Q: The target is a bacterial FHA domain-containing protein, or possibly one domain of it: MWTLVVRKSPSLRAGAAFSFSTGAHALAGRAPETDIHLDDTFVSSKHALFEATPAGLQVEDLRSTNGTQVNGADISGARVLLPGDRVEIGDTVFEVEVR
The starting antibody Fv, with VH and VL each numbered sequentially, is: VH: EVKLHQSGAELVNPGASVKISCKAPGYNFTNESFEWVKQRPGHGLEWIGEIYLGNGATNYNEKFKDKATFTADTSSNTAYMQLSSLTSDDSAVYYCAKGKLRYWGQGTTVTVSS VL: DIELTQSPSSMYASLGERVTITCKASQDISIIFNWFQQKPGKSPKTLIYHIDNLGDGVPSRFSGSGSGQDYSLIISSLEFEDMGIYYCLQKYGLDWTFGGGTKLELK

A model of the two together, with the target as the first chain:
């Protein structure tokens, strides 16, 4: 089961986890209706979409103002993640695990 | 802008197989998928399935899982779809696409003779 | 399976007219909801992705909206080049569904 673990965040507890079975998805953003709510002024209302695909966990940047980084590099569109990858959205850092 | 180039038109006999290629030159996305779509006159668009180039993982529409087989060559950034046991219902234009149908190939017409 | 009921199946409209095409899902769906345009003899082209984001190079007269089960494509002022067939698409998990299409012709 693919898992995002918070490593640091201004609004989420370090060690908080979000788990995905295949086909699951979560919208990350500042808007209160998002699945992964990030109370962070550097985060767009609908910032990024996580999706558990047949190839693994994927993140897609939704044309956010400040971008989405994987291992320190901006992504353009969608990126399939590997265990140990770090995803940055605003000041929040997730690490990808398989549990 | 990603440009997808598909193989040429095919005229084939019933019961035969055909293999369509789809190449995305100039850009290498080992972590991206290719998607396949069927269009028959009067039947609109049907999603056939997808293949991820990096690990070869596939996801088929159940309607097509016994009809279509996806393969890929990551070194050439090329996806393939084989259609088997062809009937007249398989006569259609077949599109490849990329980025959750954001970029489309030019289409490949397959005609199954009677 | 999730069904998309697209309406109308065909229509005529005049230049400059506001055109609305709708798509109704059989259940609530995700933000992955797109609109495509297909001109005669051409491949489909992405107009709108993720409900309301304009595709690359798509004129601002196109817009999308919707939530839950109800989604719309709007052309604020119809142009000659807008003739063709329009399709909606949803993706929910591993389930991908096209609407039946809307043929748009000039009156």
């Amino acid at each position: 089961m693919w898992t995002l673990v918070v490593r640091k965040s201004p609004s989420l507890r370090a060690g908080a986890a979000f788990s995905f079975s295949t086909g699951a998805h979560a919208l990350a953003g500042r808007a209160p209706e998002t699945d992964i709510h990030l109370d962070d002024t550097f985060v767009s209302s609908k910032h990024a979409l996580f999706e558990a695909t047949p190839a693994g966990l994927q993140v897609e940047d939704l044309r956010s103002t400040n971008g989405t980084q994987v291992n320190g590099a901006d992504i353009s569109g969608a990126r399939v993640l590997l265990p140990g990858d770090r995803v940055e959205i605003g000041d929040t850092v997730f690490e990808v695990e398989v549990r | 802008e990603v440009k997808l180039h598909q193989s040429g038109a095919e005229l084939v006999n019933p019961g035969a197989s055909v293999k369509i290629s789809c190449k995305a030159p100039g850009y290498n996305f080992t972590n991206e998928s290719f998607e396949w779509v069927k269009q028959r006159p009067g039947h609109g668009l049907e999603w056939i399935g997808e293949i991820y180039l990096g690990n070869g993982a596939t996801n088929y529409n159940e309607k097509f899982k016994d009809k279509a087989t996806f393969t890929a060559d990551t070194s050439s950034n090329t996806a393939y779809m084989q259609l088997s046991s062809l009937t007249s219902d398989d006569s259609a234009v077949y599109y490849c696409a990329k980025g959750k149908l954001r970029y489309w190939g030019q289409g490949t017409t397959v005609t199954v003779s009677s | 399976d999730i069904e998309l009921t697209q309406s109308p199946s065909s229509m005529y409209a005049s230049l400059g007219e506001r055109v609305t095409i709708t798509c109704k899902a059989s259940q609530d769906i995700s933000i992955i909801f797109n609109w495509f345009q297909q001109k005669p003899g051409k491949s489909p082209k992405t107009l709108i992705y993720h409900i309301d984001n304009l595709g690359d190079g798509v004129p601002s007269r196109f817009s999308g909206s919707g939530s839950g089960q109800d989604y719309s494509l709007i052309i604020s002022s119809l142009e000659f080049e807008d003739m063709g067939i329009y399709y909606c698409l949803q993706k929910y998990g591993l389930d991908w569904t096209f609407g039946g299409g809307t043929k748009l012709e000039l009156k």
Where is the site?

A: It spans strands bearing target H25, L27, L49, E51, Q58, E60, A78 and V80, and loops bearing K46, P54, A55, L62 and R63. All structures and outcomes here are model predictions, unverified by experiment.

Q: The first trial combines VH N to T at position 59 with VL I to G at 31 and D to Y at 56. Does that favour binding or disfavour it?

A: It strongly disfavours predicted binding, and no reliable pose emerges. VH N59 only grazes target P54, but VL I31 in CDR-L1 nestles against target L27, K46 and L49, and VL D56 forms a salt bridge with R63. Losing both hydrophobic bulk and a charge pair plausibly hurts.

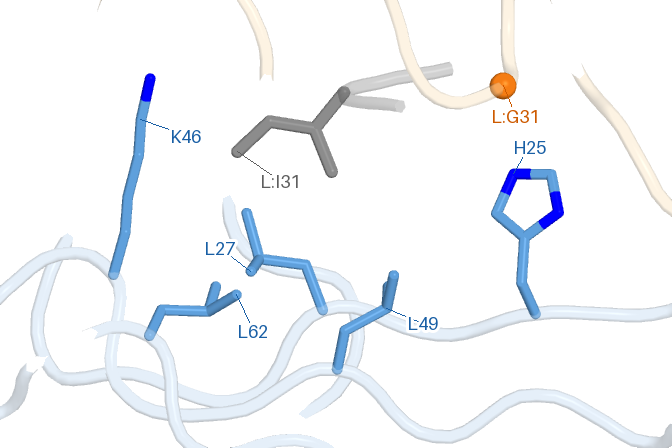
VL I to G at 31, overlaid on the earlier pose near target L27, K46 and L49, with the old side chain gray, the new orange and the target blue. Here and below, any dashes link polar atoms that lie close in one sampled model; some don't hold up in repeat predictions, and the text doesn't count them.

Q: Does VL L to R at position 54 disrupt association?

A: No, predicted association is essentially unaffected. This CDR-L2 residue hydrogen-bonds to target R63 through its backbone, which arginine does too. The starting design remains the current lead.

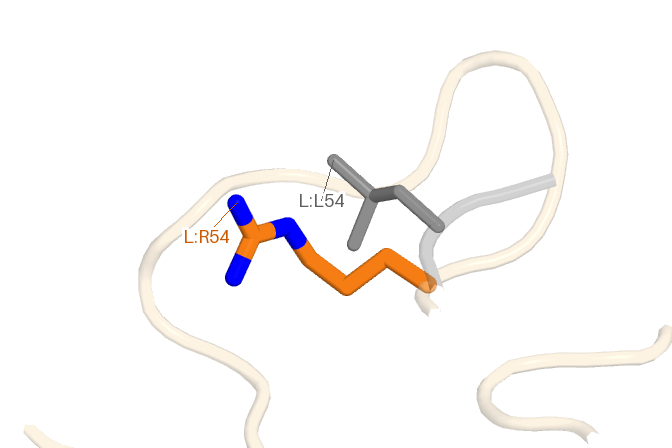
VL L to R at 54, with no target residue close enough to draw.

Q: I'm worried VH Y to K at position 52, with VL I to V at 32 and Y to R at 92, might wreck binding. Should I be?

A: Yes, binding is predicted to worsen sharply, with no dependable pose. In the current lead, VH Y52 in CDR-H2 lies against target T53, P54 and A55, VL I32 against L49, and VL Y92 against H25. Flexible, charged side chains may replace those rings poorly, though no single substitution can be blamed.

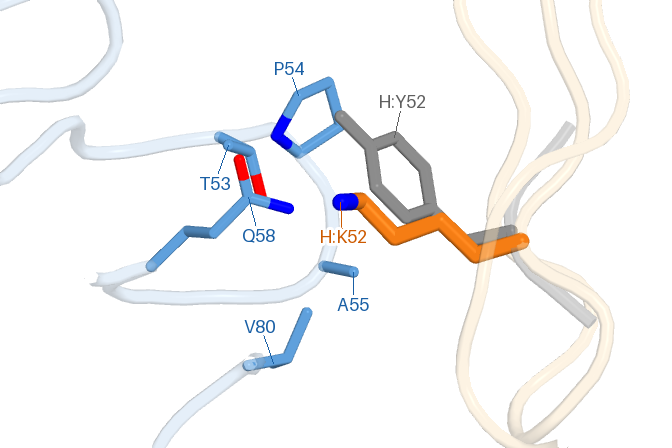
VH Y to K at 52, overlaid on the earlier pose near target T53, P54 and A55.

Q: Do VH N to E at position 31, VH N to V at 59 and VL L to Q at 54 help or hinder?

A: Neither, the model suggests. VH 31 loosens its contact with target V80 and VL 54 loses its hydrogen bond to R63, while VH V59 settles against P54. VH N55 gains a backbone partner in P54, but VH K100 loses its salt bridge to E60. Gains and losses may cancel, and nothing is kept.

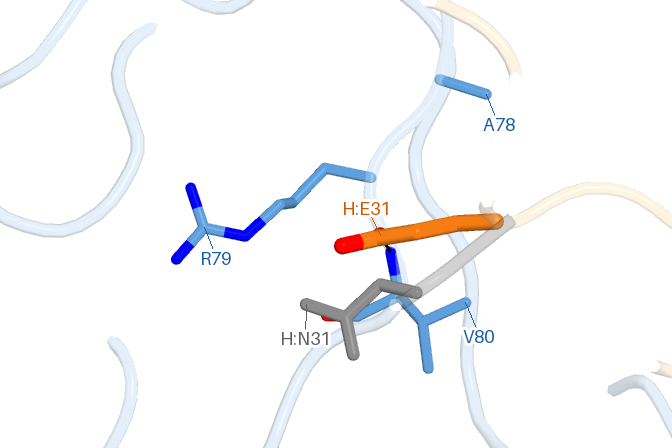
VH N to E at 31, near target A78, R79 and V80.

Q: Does VL S to T at position 30 disrupt association?

A: No, it is predicted to stay about level, so serine stays. Both small hydroxyl side chains rest against target H25. Elsewhere, VL L94 gains contact with target T22 while VL H50 leaves L62.

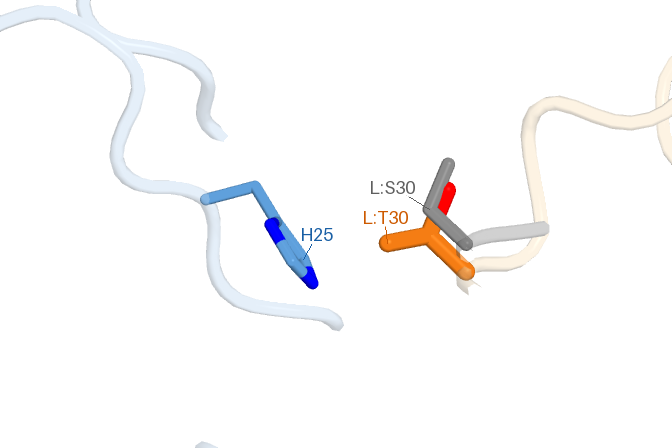
VL S to T at 30, beside target H25.

Q: Should I worry about VH N to L at position 55, VH T to S at 58 and VL G to Y at 93?

A: Yes, predicted binding falls steeply and the pose becomes uncertain. VH N55 originally touches target A55, and VH T58 skims P54. VL G93 in CDR-L3 sits near target G23, H25 and E51, where a bulky ring may not fit.

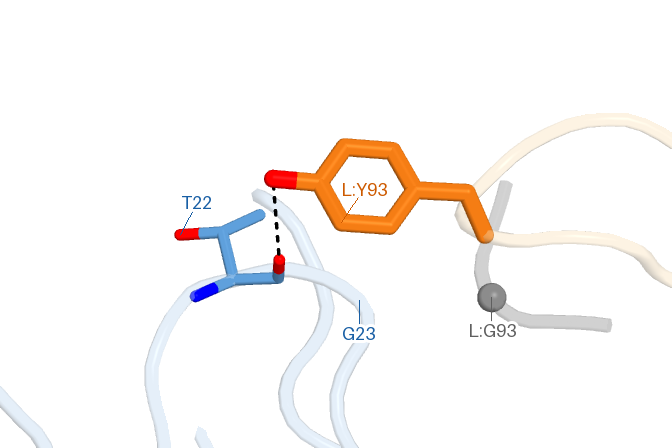
VL G to Y at 93, near target T22 and G23.

Q: Do VH N to E at position 55 and VL S to H at 30 favour binding or disfavour it?

A: They disfavour it in the prediction, leaving no trustworthy pose. Glutamate brings a charge to the contact with target A55, and histidine might crowd target H25, where serine and threonine both fit. Either could be responsible.

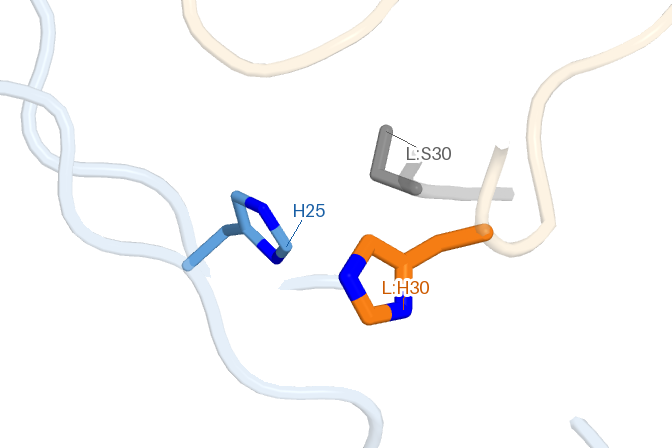
VL S to H at 30, near target H25.

Q: Do VH Y to N at position 27 and VL L to P at 94 disrupt association?

A: Yes, predicted association is badly disrupted, and the placement is unclear. VH Y27 has no consistent target contact but may support CDR-H1. VL L94 leans on target P54, and proline could both shrink that contact and reshape CDR-L3.

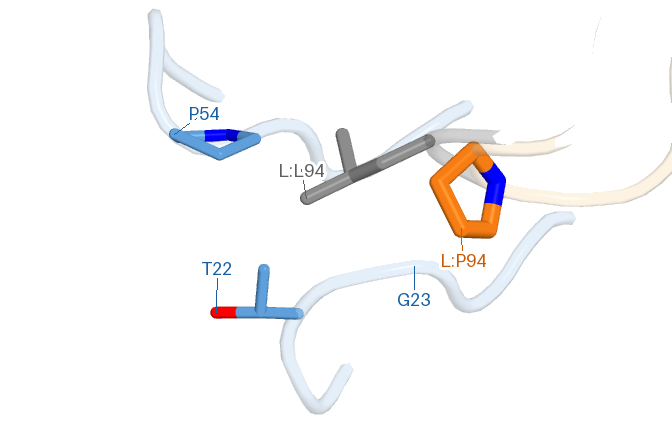
VL L to P at 94, near target T22, G23 and P54.

Q: Is VL K to R at position 91 cause for concern?

A: No, it seems to leave predicted binding alone. Arginine in CDR-L3 preserves the salt bridge to target E51 and lies closer along it, suggesting either positive residue serves. The current lead keeps lysine.

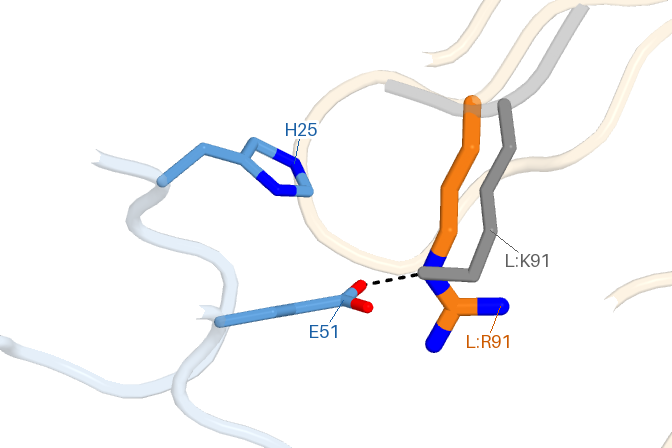
VL K to R at 91, near target H25 and E51.

Q: Do VH E to Y at position 32 and VL I to L at 32 favour binding or disfavour it?

A: They favour predicted binding, and this becomes the current lead. VH E32 in CDR-H1 hardly reaches target A78, whereas tyrosine rests on it and hydrogen-bonds to its backbone and to E60. Removing a negative charge near E60 may also help. VL 32 still touches target L49. VH N31 gains hydrogen bonds to target Q58 and A78, while VL S30 and Y49 lose their contacts with H25 and R63. Tyrosine looks the likelier contributor, but is not tested alone.

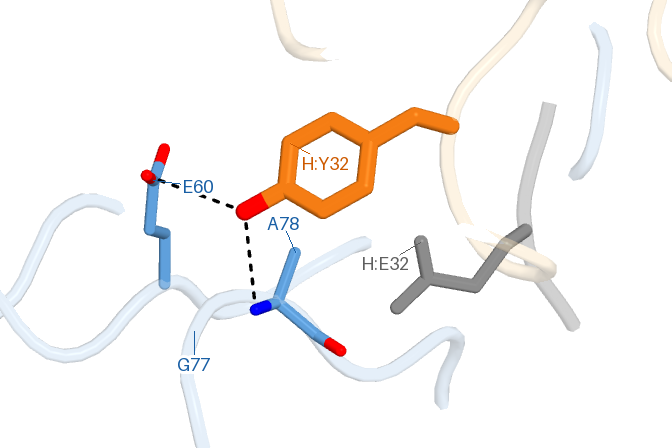
VH E to Y at 32, near target E60, G77 and A78.

Q: Do VH N to Q at position 31 and VL G to E at 93 disrupt association?

A: Yes, severely in the model, which finds no convincing pose. The longer glutamine may upset VH N31's fit against target A78 and V80. Glutamate at VL 93 adds bulk and potential repulsion near target E51.

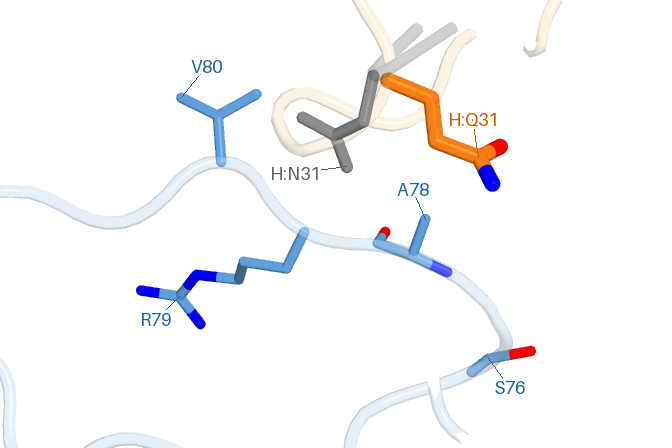
VH N to Q at 31, near target A78, R79 and V80.

Q: I'm worried about VH G to I at position 54, VH K to Y at 100 and VL G to L at 55. Should I be?

A: No, they are predicted to enhance binding greatly, and all three enter the current lead. VH K100 in CDR-H3 forms salt bridges with target E51 and E60 and a hydrogen bond with Q58. Tyrosine instead lies against both glutamates and hydrogen-bonds to E51 and Q58, so this acidic patch apparently needs no positive charge here. VH I54 reaches target V80, a hydrophobic contact glycine lacks, and VH N55 and A57 draw closer to A55. VL 55 makes no lasting contact either way. The credit cannot be divided.

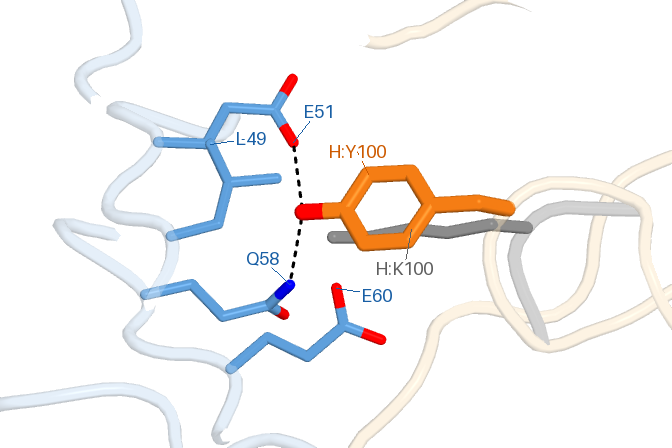
VH K to Y at 100, near target E51, Q58 and E60.

Q: Does VH Y to F at position 100 favour binding or disfavour it?

A: It disfavours predicted binding, so tyrosine stays. Only a hydroxyl is removed, yet the hydrogen bonds to target E51 and Q58 vanish and the ring loses its consistent contacts. VL S30 and H50 also lose hydrogen bonds to target H25 and E60. The hydroxyl probably anchors the ring among these polar residues.

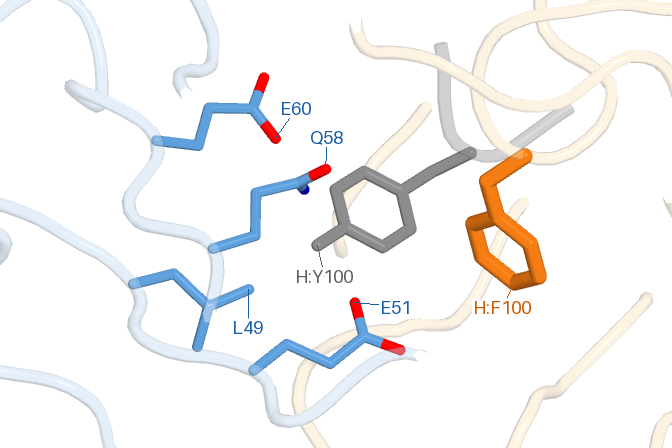
VH Y to F at 100, near target E51, Q58 and E60.

Q: Does VL N to M at position 53 disrupt association?

A: No, association is predicted to improve, and methionine joins the current lead. Asparagine at this CDR-L2 position makes no regular contact, whereas the longer, nonpolar methionine reaches target L62, which likely explains the gain. VL H50 also adds a backbone hydrogen bond to target K46.

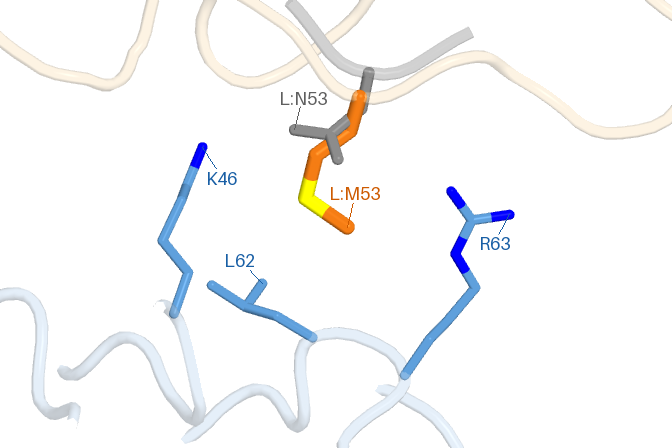
VL N to M at 53, near target K46, L62 and R63.

Q: Might VH Y to V at position 32, VH I to F at 54 and VL D to E at 52 wreck binding?

A: Yes, it is predicted to worsen greatly. Valine loses all of VH Y32's contacts with target E60, G77 and A78, and VH N31 and N55 lose hydrogen bonds. VH F54 keeps target V80 and adds L82, and VL E52 preserves a salt bridge to K46. The missing tyrosine is therefore the main suspect, though unproven.

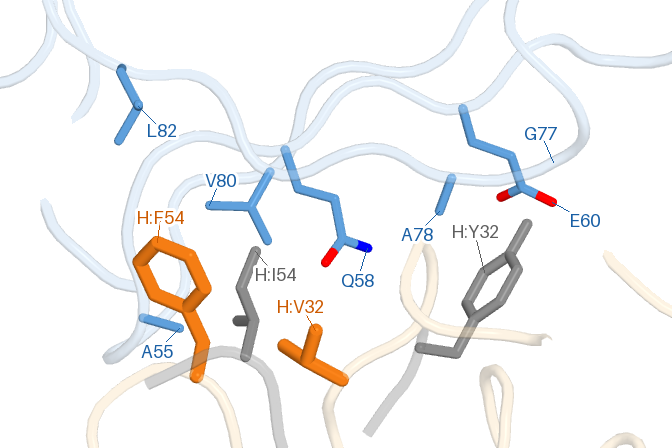
VH Y to V at 32 and I to F at 54, near target E60, G77, A78, V80 and L82.

Q: Which design is best overall?

A: The current lead, carrying VH Y32, I54 and Y100 and VL L32, M53 and L55. It has a confidently modelled interface and is predicted to bind far better than the start: VH: EVKLHQSGAELVNPGASVKISCKAPGYNFTNYSFEWVKQRPGHGLEWIGEIYLINGATNYNEKFKDKATFTADTSSNTAYMQLSSLTSDDSAVYYCAKGYLRYWGQGTTVTVSS VL: DIELTQSPSSMYASLGERVTITCKASQDISILFNWFQQKPGKSPKTLIYHIDMLLDGVPSRFSGSGSGQDYSLIISSLEFEDMGIYYCLQKYGLDWTFGGGTKLELK

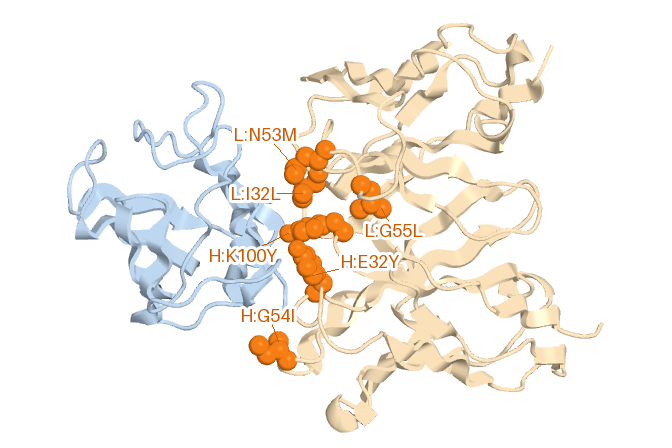
The final complex, target pale blue and binder pale orange, with side chains that differ from the start as orange spheres.

Q: What does this target want from a binder?

A: The predictions favour tyrosines at VH 32 and 100, offering both rings and hydroxyls around target E51, Q58 and E60. They favour nonpolar side chains at VH 54 against target V80, VL 53 against L62, and VL 31 against L27 and L49. The best design also retains VH Y52 and VL L94 on target P54, VH N31 beside A78, and complementary charges: VL K91 with E51, and VL D52 and D56 with K46 and R63.

The clearest thing to avoid is removing the hydroxyl at VH 100. Shrinking VH 32 or VL 31, replacing VH N55, enlarging VL G93 and placing proline at VL 94 also look risky, though each appears only alongside other substitutions.